Engineer: The target is a DUF3572 domain-containing protein from Minwuia sp.: MRDERPTIMALNAVQHIAADEHLLSAFVQQAGVTPAEVRDRIMEPEFQAGVMDFIMGDEQLALDFCAAFGHPPESLKAVRRALPGAGTEYY

The starting design is an 86-residue minibinder: MREAIFRFFRFLFRSAYRVFRELRRLRRHHHHGGDERLEILLEILEKYLSYAEATFERYEDTFSPEEKRYIRRRMRRVRRQIREVA

The two are predicted to dock like this:
Amino acid sequence: MRDERPTIMALNAVQHIAADEHLLSAFVQQAGVTPAEVRDRIMEPEFQAGVMDFIMGDEQLALDFCAAFGHPPESLKAVRRALPGAGTEYY
Amino acid sequence: MREAIFRFFRFLFRSAYRVFRELRRLRRHHHHGGDERLEILLEILEKYLSYAEATFERYEDTFSPEEKRYIRRRMRRVRRQIREVA
């Protein structure tokens, strides 16, 4: 059975980012996307991986996200491994 | 397997409720940049519902009648919430 939790975690990450105009601006600038693309691509696994990379690239952001949604901080790595390019995208 | 999928639904519906609460909060503020954020959050809420519906269809036969009733009721609740904030 496919683990469905990474998708929900990624959607939670997008909502966390979208709730804060500064976070949303930083994400769209880093990812090189528009807000419309965020809306249109939120179910794409590659896009979700980019969202998780953004969250995980800032320790305080990652901790804040986990606290807001009641996730153990160590769960972020497990979610990232379930999404495309984990460990092989660092090039 | 059934327990893990049912926990997924509970997690999903809790997550959807958080988006709904944030949507209502942003609408009250009438924040100018909030139109883009409102649109993204609304899309997320719609995707939670669509994802729940697709997952339920895929695994429907694994649930008891009571579990099906709960999931269907919660999906209807999310659908109503989308209409409220749309």

Where do they meet?

Analyst: The binder's first two helices cover a mostly helical site. It includes the target's nonpolar Ile8, Leu11, Val14, Ala18, Leu24, Ile42 and Met43, polar Asn12 and Gln15, and charged Glu4 and Arg39. All structures and binding outcomes here are computed predictions, not measurements.

Engineer: In the binder's second helix, Glu43 rests against target Arg39. What does glutamate 43 to aspartate do to binding?

Analyst: It has essentially no predicted effect, so the starting design remains the baseline. The shorter acid still reaches Arg39, which may be enough.

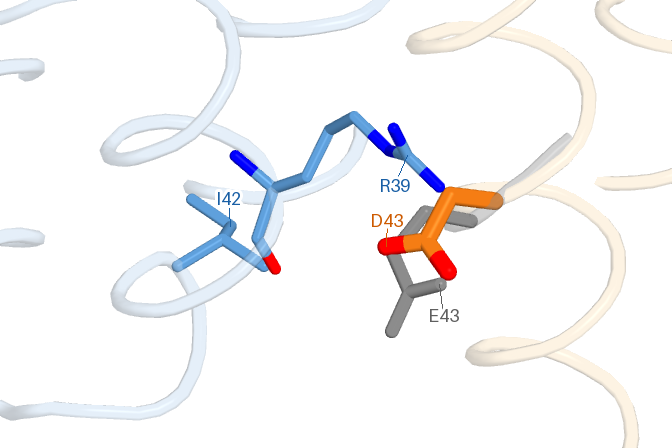
Glutamate 43 to aspartate, with the old side chain gray, the new one orange, and target Arg39 and Ile42 blue. In every panel, a dashed line is a polar contact in that particular model; the text follows the consensus of the predictions, so the two can differ.

Engineer: Binder Glu39 forms a salt bridge with target Arg39. Does glutamate 39 to asparagine help or hurt?

Analyst: Neither, by prediction. Asparagine only grazes Arg39, suggesting that this salt bridge is dispensable.

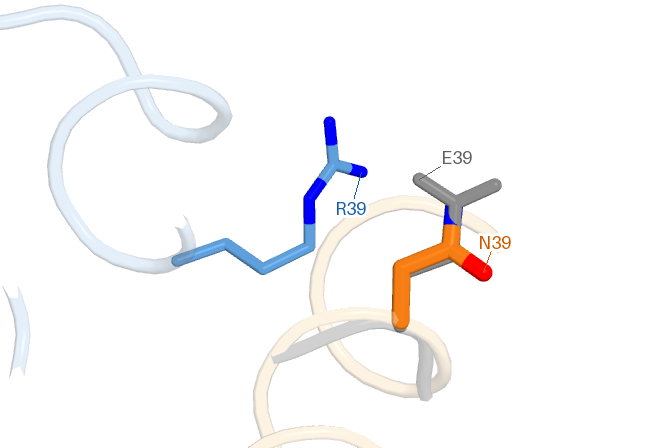
Glutamate 39 to asparagine, beside target Arg39.

Engineer: Binder Lys47 lies against target Ile42 and Met43. With lysine 47 to glutamine, would binding suffer?

Analyst: No, it is expected to hold steady. Glutamine keeps only the Met43 contact, so touching Ile42 from here seems optional.

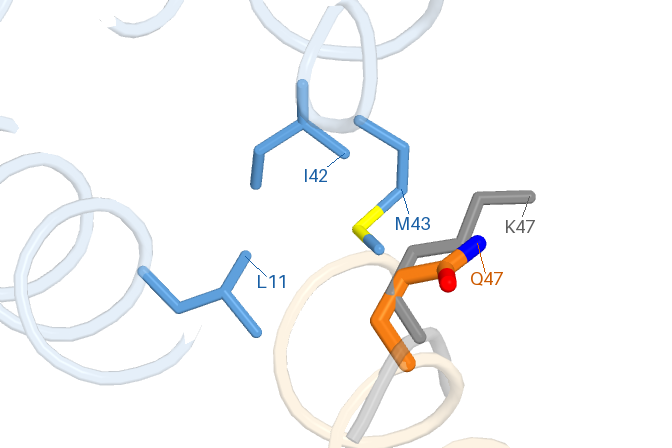
Lysine 47 to glutamine, with target Leu11, Ile42 and Met43.

Engineer: Binder Glu36 touches target Pro35. Briefly, glutamate 36 to leucine and binding?

Analyst: No real change is predicted. Leucine also touches Pro35, but binder Ile40 loses its contact with that proline, perhaps offsetting any hydrophobic gain.

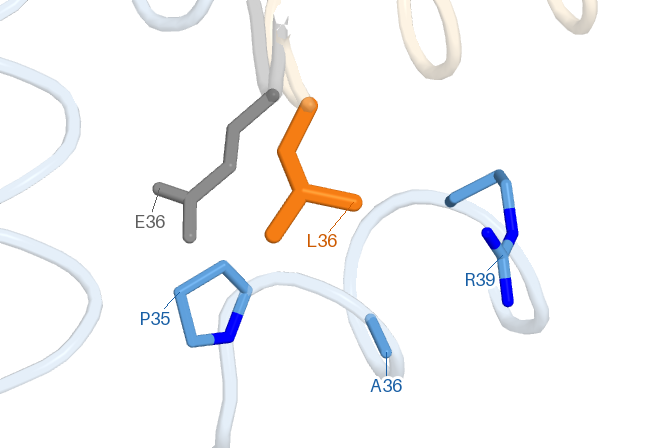
Glutamate 36 to leucine, near target Pro35, Ala36 and Arg39.

Engineer: Next to binder Lys47, Tyr48 contacts target Ile8 and Leu11 and hydrogen-bonds to Asn12 and Gln15. Does lysine 47 to tyrosine, together with tyrosine 48 to isoleucine, help or hurt?

Analyst: It hurts predicted binding. The new Tyr47 reaches target Thr7, Ile8, Leu11 and Met43, while Ile48 makes no consistent contact. Losing Tyr48's interactions may outweigh the gain, though this candidate cannot separate the mutations.

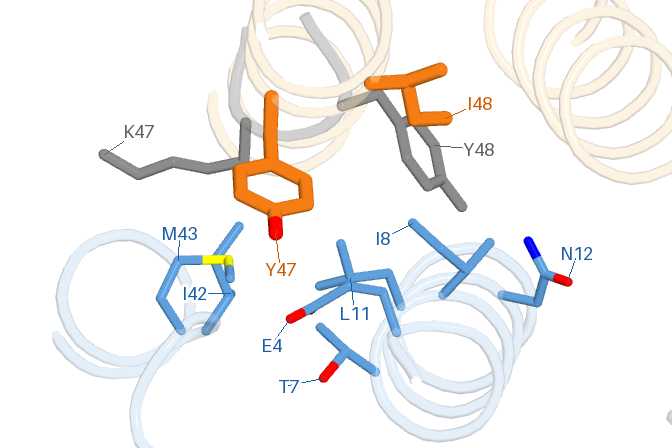
Lysine 47 to tyrosine and tyrosine 48 to isoleucine, with target residues including Ile8, Leu11, Asn12 and Met43.

Engineer: Binder Thr62, farther along the second helix, has no lasting contact with the target. Would binding suffer with threonine 62 to isoleucine?

Analyst: No, predicted binding improves, and this candidate becomes the baseline. Isoleucine makes no lasting contact either. Elsewhere, binder Val19 gains a backbone hydrogen bond to target Gln15, and binder Arg58 no longer sits near the like-charged target Arg2. The effect may be indirect, since no contact at position 62 explains it.

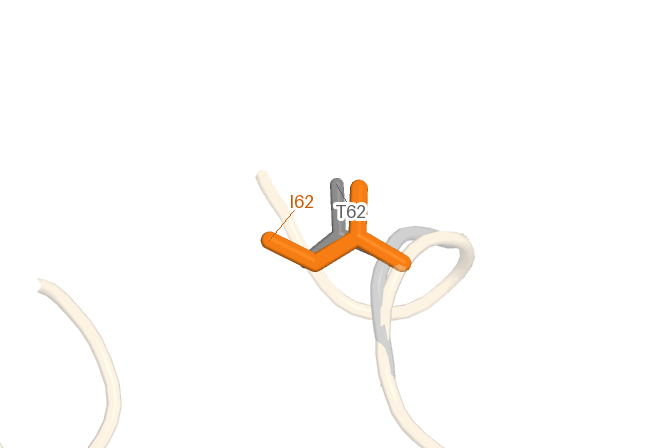
Threonine 62 to isoleucine, with the old binder overlaid on the new pose and no target residue close enough to draw.

Engineer: Binder Arg37 touches target Glu21 and Leu24 and hydrogen-bonds to Ala19's backbone. Binder Tyr51 hydrogen-bonds to target Glu4 and lies against Thr7 and Ile8. What comes of arginine 37 to lysine plus tyrosine 51 to tryptophan?

Analyst: The pair greatly impairs modelled binding. Lysine gains a salt bridge with Glu21 and tryptophan keeps tyrosine's neighbors, but both hydrogen bonds disappear. Those losses or the larger ring could be responsible, and neither mutation can be singled out.

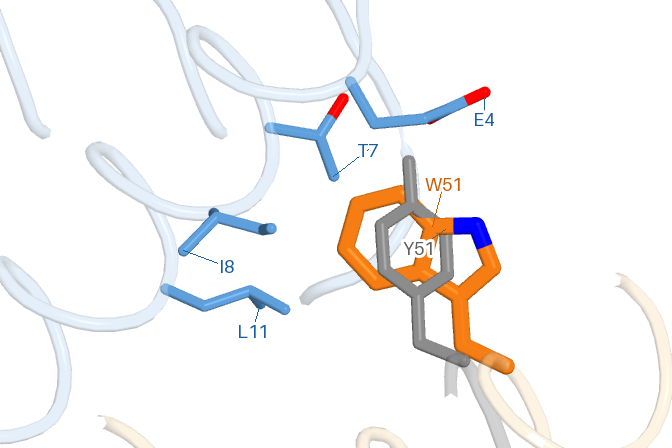
Tyrosine 51 to tryptophan, with target Glu4, Thr7, Ile8 and Leu11.

Engineer: In the binder's first helix, Val19 meets target Gln15 through packing and that backbone hydrogen bond. Does valine 19 to methionine help or hurt?

Analyst: It hurts, in the prediction. Methionine still touches Gln15, but the hydrogen bond goes, possibly because the longer side chain alters how the helix sits.

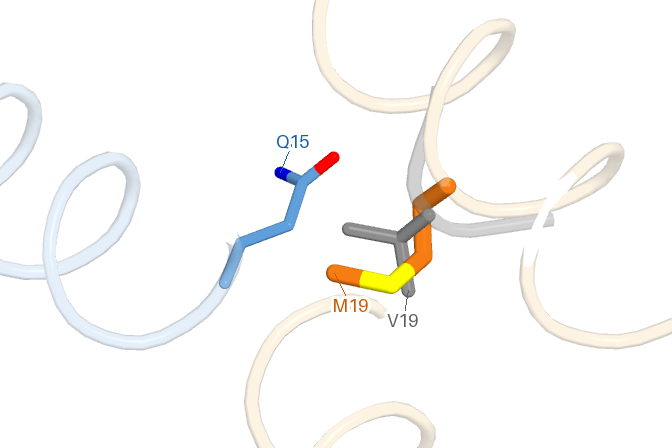
Valine 19 to methionine, beside target Gln15.

Engineer: One turn along, binder Glu22 rests on target Ala19. Would glutamate 22 to glutamine weaken binding?

Analyst: Yes, binding is predicted to suffer. The Ala19 contact survives, but binder Val19 loses its hydrogen bond to target Gln15. Why removing the charge should matter is unclear from the contacts.

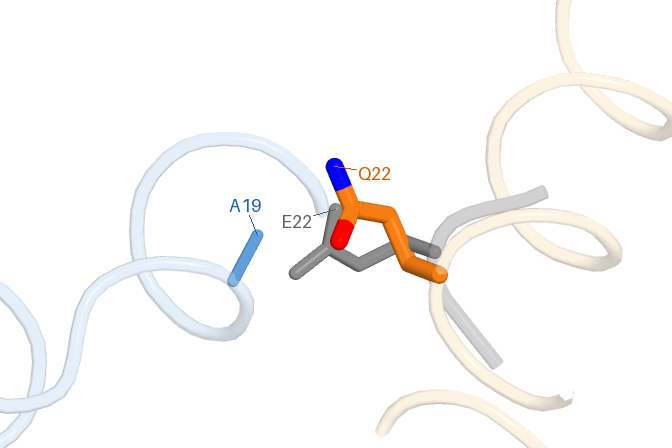
Glutamate 22 to glutamine, beside target Ala19.

Engineer: Binder Leu12, also in the first helix, sits against target Ile8. Briefly, leucine 12 to isoleucine?

Analyst: It impairs predicted binding, although the contacts are unchanged. Isoleucine branches closer to the backbone, which may suit this helical position less well.

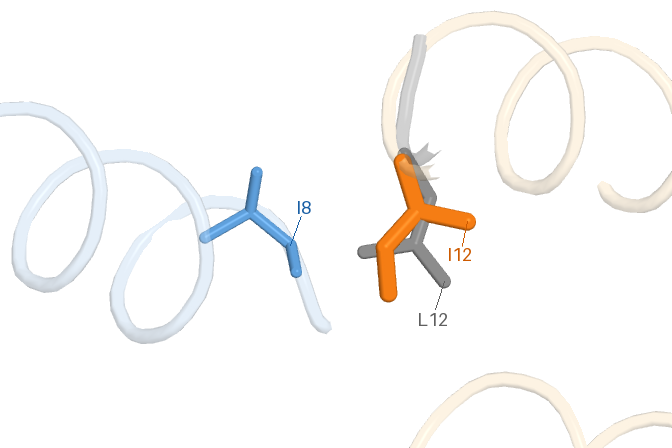
Leucine 12 to isoleucine, beside target Ile8.

Engineer: In the second helix, binder Leu41 presses against target Gln15 and Ala18. Does leucine 41 to asparagine help or hurt?

Analyst: It hurts computed binding badly. Asparagine hydrogen-bonds to Gln15 but gives up leucine's packing, and binder Val19 and Arg37 lose hydrogen bonds to the target. This spot probably needs nonpolar bulk.

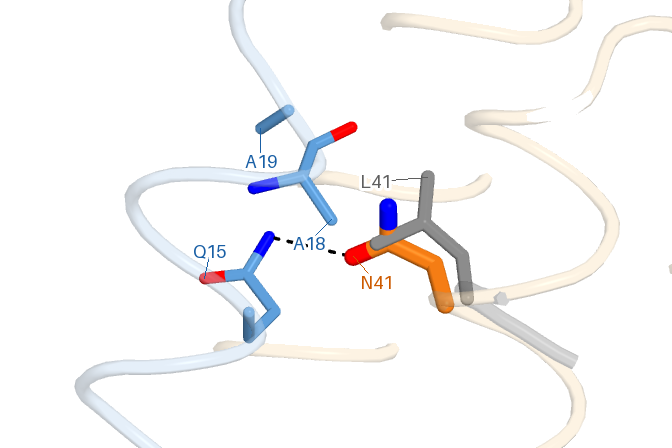
Leucine 41 to asparagine, with target Gln15, Ala18 and Ala19.

Engineer: Binder Tyr48 still touches target Ile8 and Leu11 and bonds to Asn12 and Gln15. With tyrosine 48 to leucine alone, would binding suffer?

Analyst: No, it is predicted to hold about steady, and the baseline keeps tyrosine. Leucine touches only Leu11. New contacts elsewhere, including binder Phe11 with target Met9, may compensate.

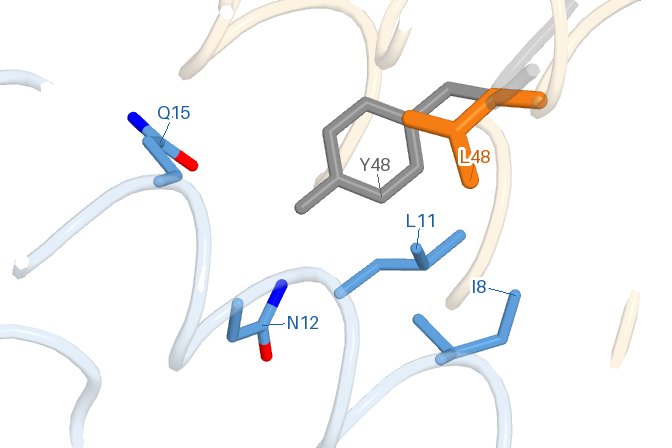
Tyrosine 48 to leucine, with target Ile8, Leu11, Asn12 and Gln15.

Engineer: Binder Arg18, in the first helix, touches target Ala68 and Phe69 and hydrogen-bonds to Ala68's backbone. Binder Ile44, in the second, contacts target Val14, Gln15 and Ile42. What does arginine 18 to proline with isoleucine 44 to methionine do?

Analyst: It sharply impairs predicted binding. Proline only brushes target Gln15, while methionine trades target Ile42 for Leu11. Binder Leu12 and Glu22 lose their contacts, consistent with proline distorting the first helix, though methionine may contribute.

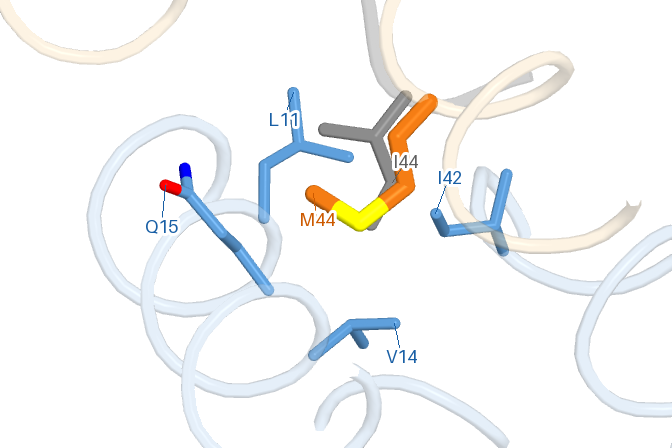
Isoleucine 44 to methionine, with target Leu11, Val14, Gln15 and Ile42.

Engineer: Take the same Arg18, against target Ala68 and Phe69. Does arginine 18 to serine help or hurt?

Analyst: It helps predicted binding, so Ser18 joins Ile62 in the baseline. Serine drops arginine's contacts and hydrogen-bonds to target Gln15, while binder Val19 loses its bond to that residue. A short polar group bonding centrally may be worth more than a flexible arginine reaching outward.

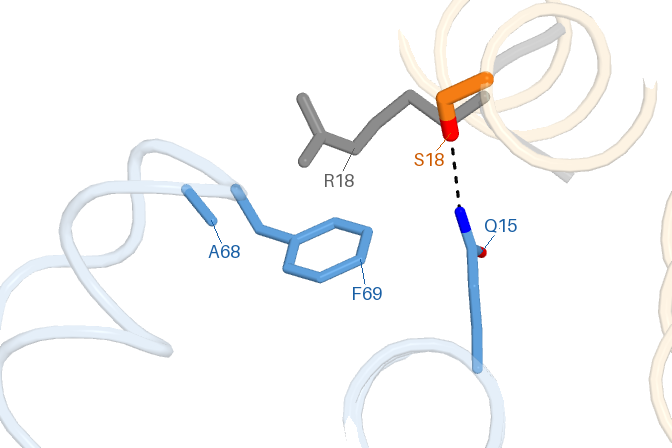
Arginine 18 to serine, with target Gln15, Ala68 and Phe69.

Engineer: Binder Ile44 nestles against target Val14, Gln15 and Ile42. Would binding suffer with isoleucine 44 to valine?

Analyst: No, it is expected to stay about level. Valine retains only Val14, while binder Lys47 picks up target Leu11. A smaller nonpolar residue seems tolerable, but isoleucine stays.

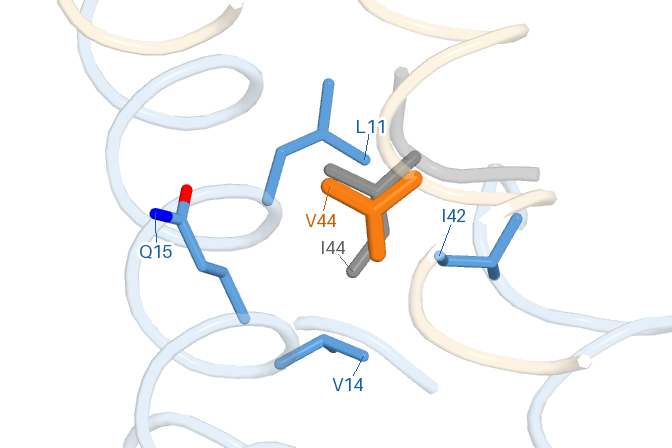
Isoleucine 44 to valine, with target Leu11, Val14, Gln15 and Ile42.

Engineer: Binder Glu43 still leans on target Arg39. Briefly, glutamate 43 to proline?

Analyst: It severely impairs modelled binding, even though proline keeps the Arg39 contact. Since aspartate is tolerated here, the likely cause is the backbone: proline lacks the amide hydrogen needed for helical hydrogen bonding.

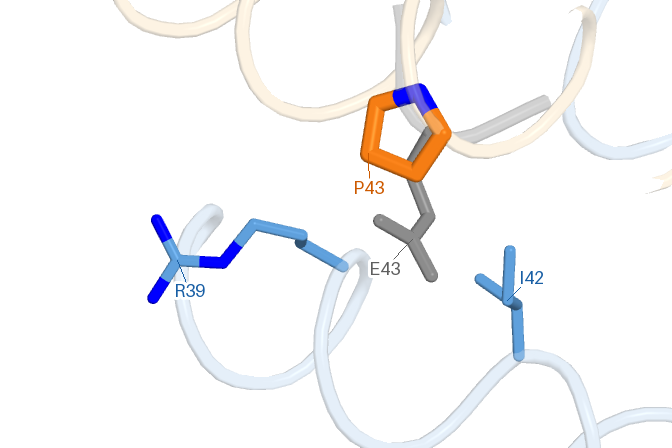
Glutamate 43 to proline, with target Arg39 and Ile42.

Engineer: In this baseline, binder Tyr48 touches target Leu11 and hydrogen-bonds to Asn12 and Gln15. Does tyrosine 48 to phenylalanine help or hurt?

Analyst: It hurts, by prediction. The ring contacts target Ile8 and Leu11 but makes no hydrogen bonds. Leucine loses those bonds without penalty on the earlier baseline, so they cannot be the whole explanation. Perhaps a large ring beside these polar residues needs its hydroxyl, while leucine lets the interface adjust.

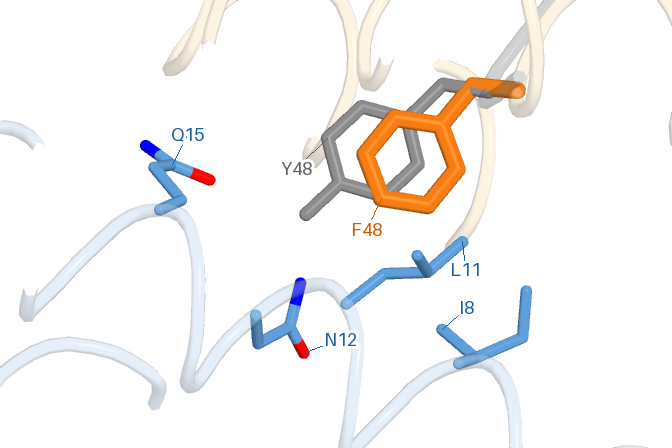
Tyrosine 48 to phenylalanine, with target Ile8, Leu11, Asn12 and Gln15.

Engineer: Binder Glu39 has its salt bridge to target Arg39. Binder Tyr51 hydrogen-bonds to target Glu4 and now touches Thr7, Ile8, Leu11 and Met43. With glutamate 39 to alanine and tyrosine 51 to methionine, would binding suffer?

Analyst: No, it is predicted to improve, and both enter the baseline. Alanine touches Arg39, and methionine contacts Thr7, Ile8 and Met43. Binder Phe11 gains target Arg5 and Met9, while binder Tyr48 loses its bonds to target Gln15 and the Asn12 backbone. Alanine's preference for helices or methionine's flexibility could help, but their shares are unknown.

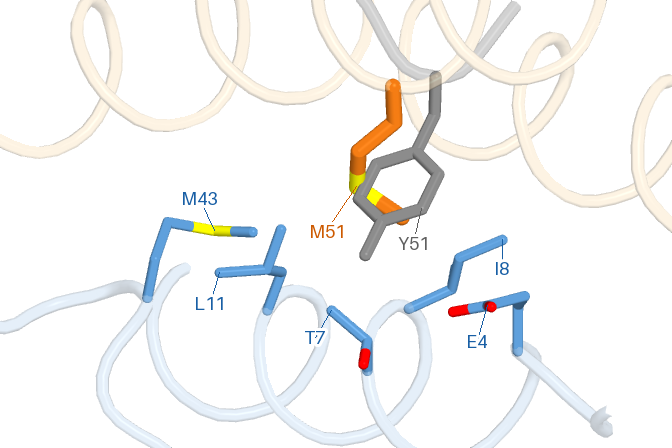
Tyrosine 51 to methionine, with target Glu4, Thr7, Ile8, Leu11 and Met43.

Engineer: Which design comes out best overall?

Analyst: The one carrying Ser18, Ala39, Met51 and Ile62, which is predicted to bind far better than the start, with a confidently modelled interface: MREAIFRFFRFLFRSAYSVFRELRRLRRHHHHGGDERLAILLEILEKYLSMAEATFERYEDIFSPEEKRYIRRRMRRVRRQIREVA

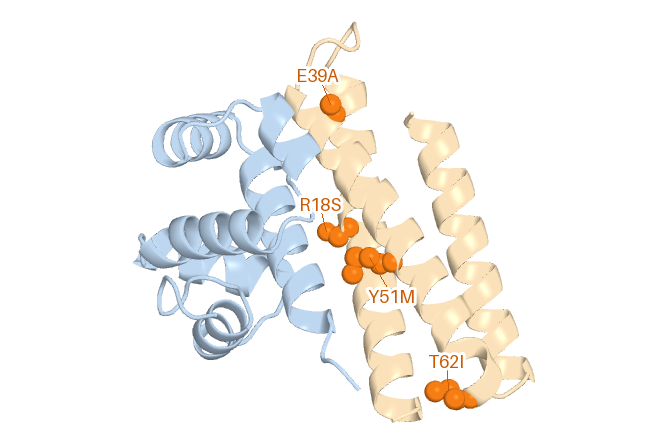
The final complex, with the target pale blue, the binder pale orange, and side chains that differ from the start as orange spheres.

Engineer: So what does this target want from a binder?

Analyst: The predictions favor two intact helices with a largely nonpolar face. Binder Phe8, Phe11, Leu12 and Met51 gather around target Ile8, while binder Ile40, Leu41 and Ile44 cover target Val14, Ala18, Leu24 and Ile42. Among the variants tried, leucine is preferred at binder positions 12 and 41, valine at 19 and glutamate at 22. Position 44 accepts isoleucine or valine.

For target Gln15 and Asn12, they favor hydrogen-bonding partners, supplied by binder Ser18, Ser15 and Tyr48, although leucine at 48 is tolerated on an earlier baseline. Binder Ala39 and Met51 are favored as a pair, and Ile62 despite having no steady contact. Binder positions 36, 39 and 47 look permissive.

The predictions argue against proline within these helices, asparagine at 41, phenylalanine at 48, and the pairs Lys37 with Trp51 and Tyr47 with Ile48.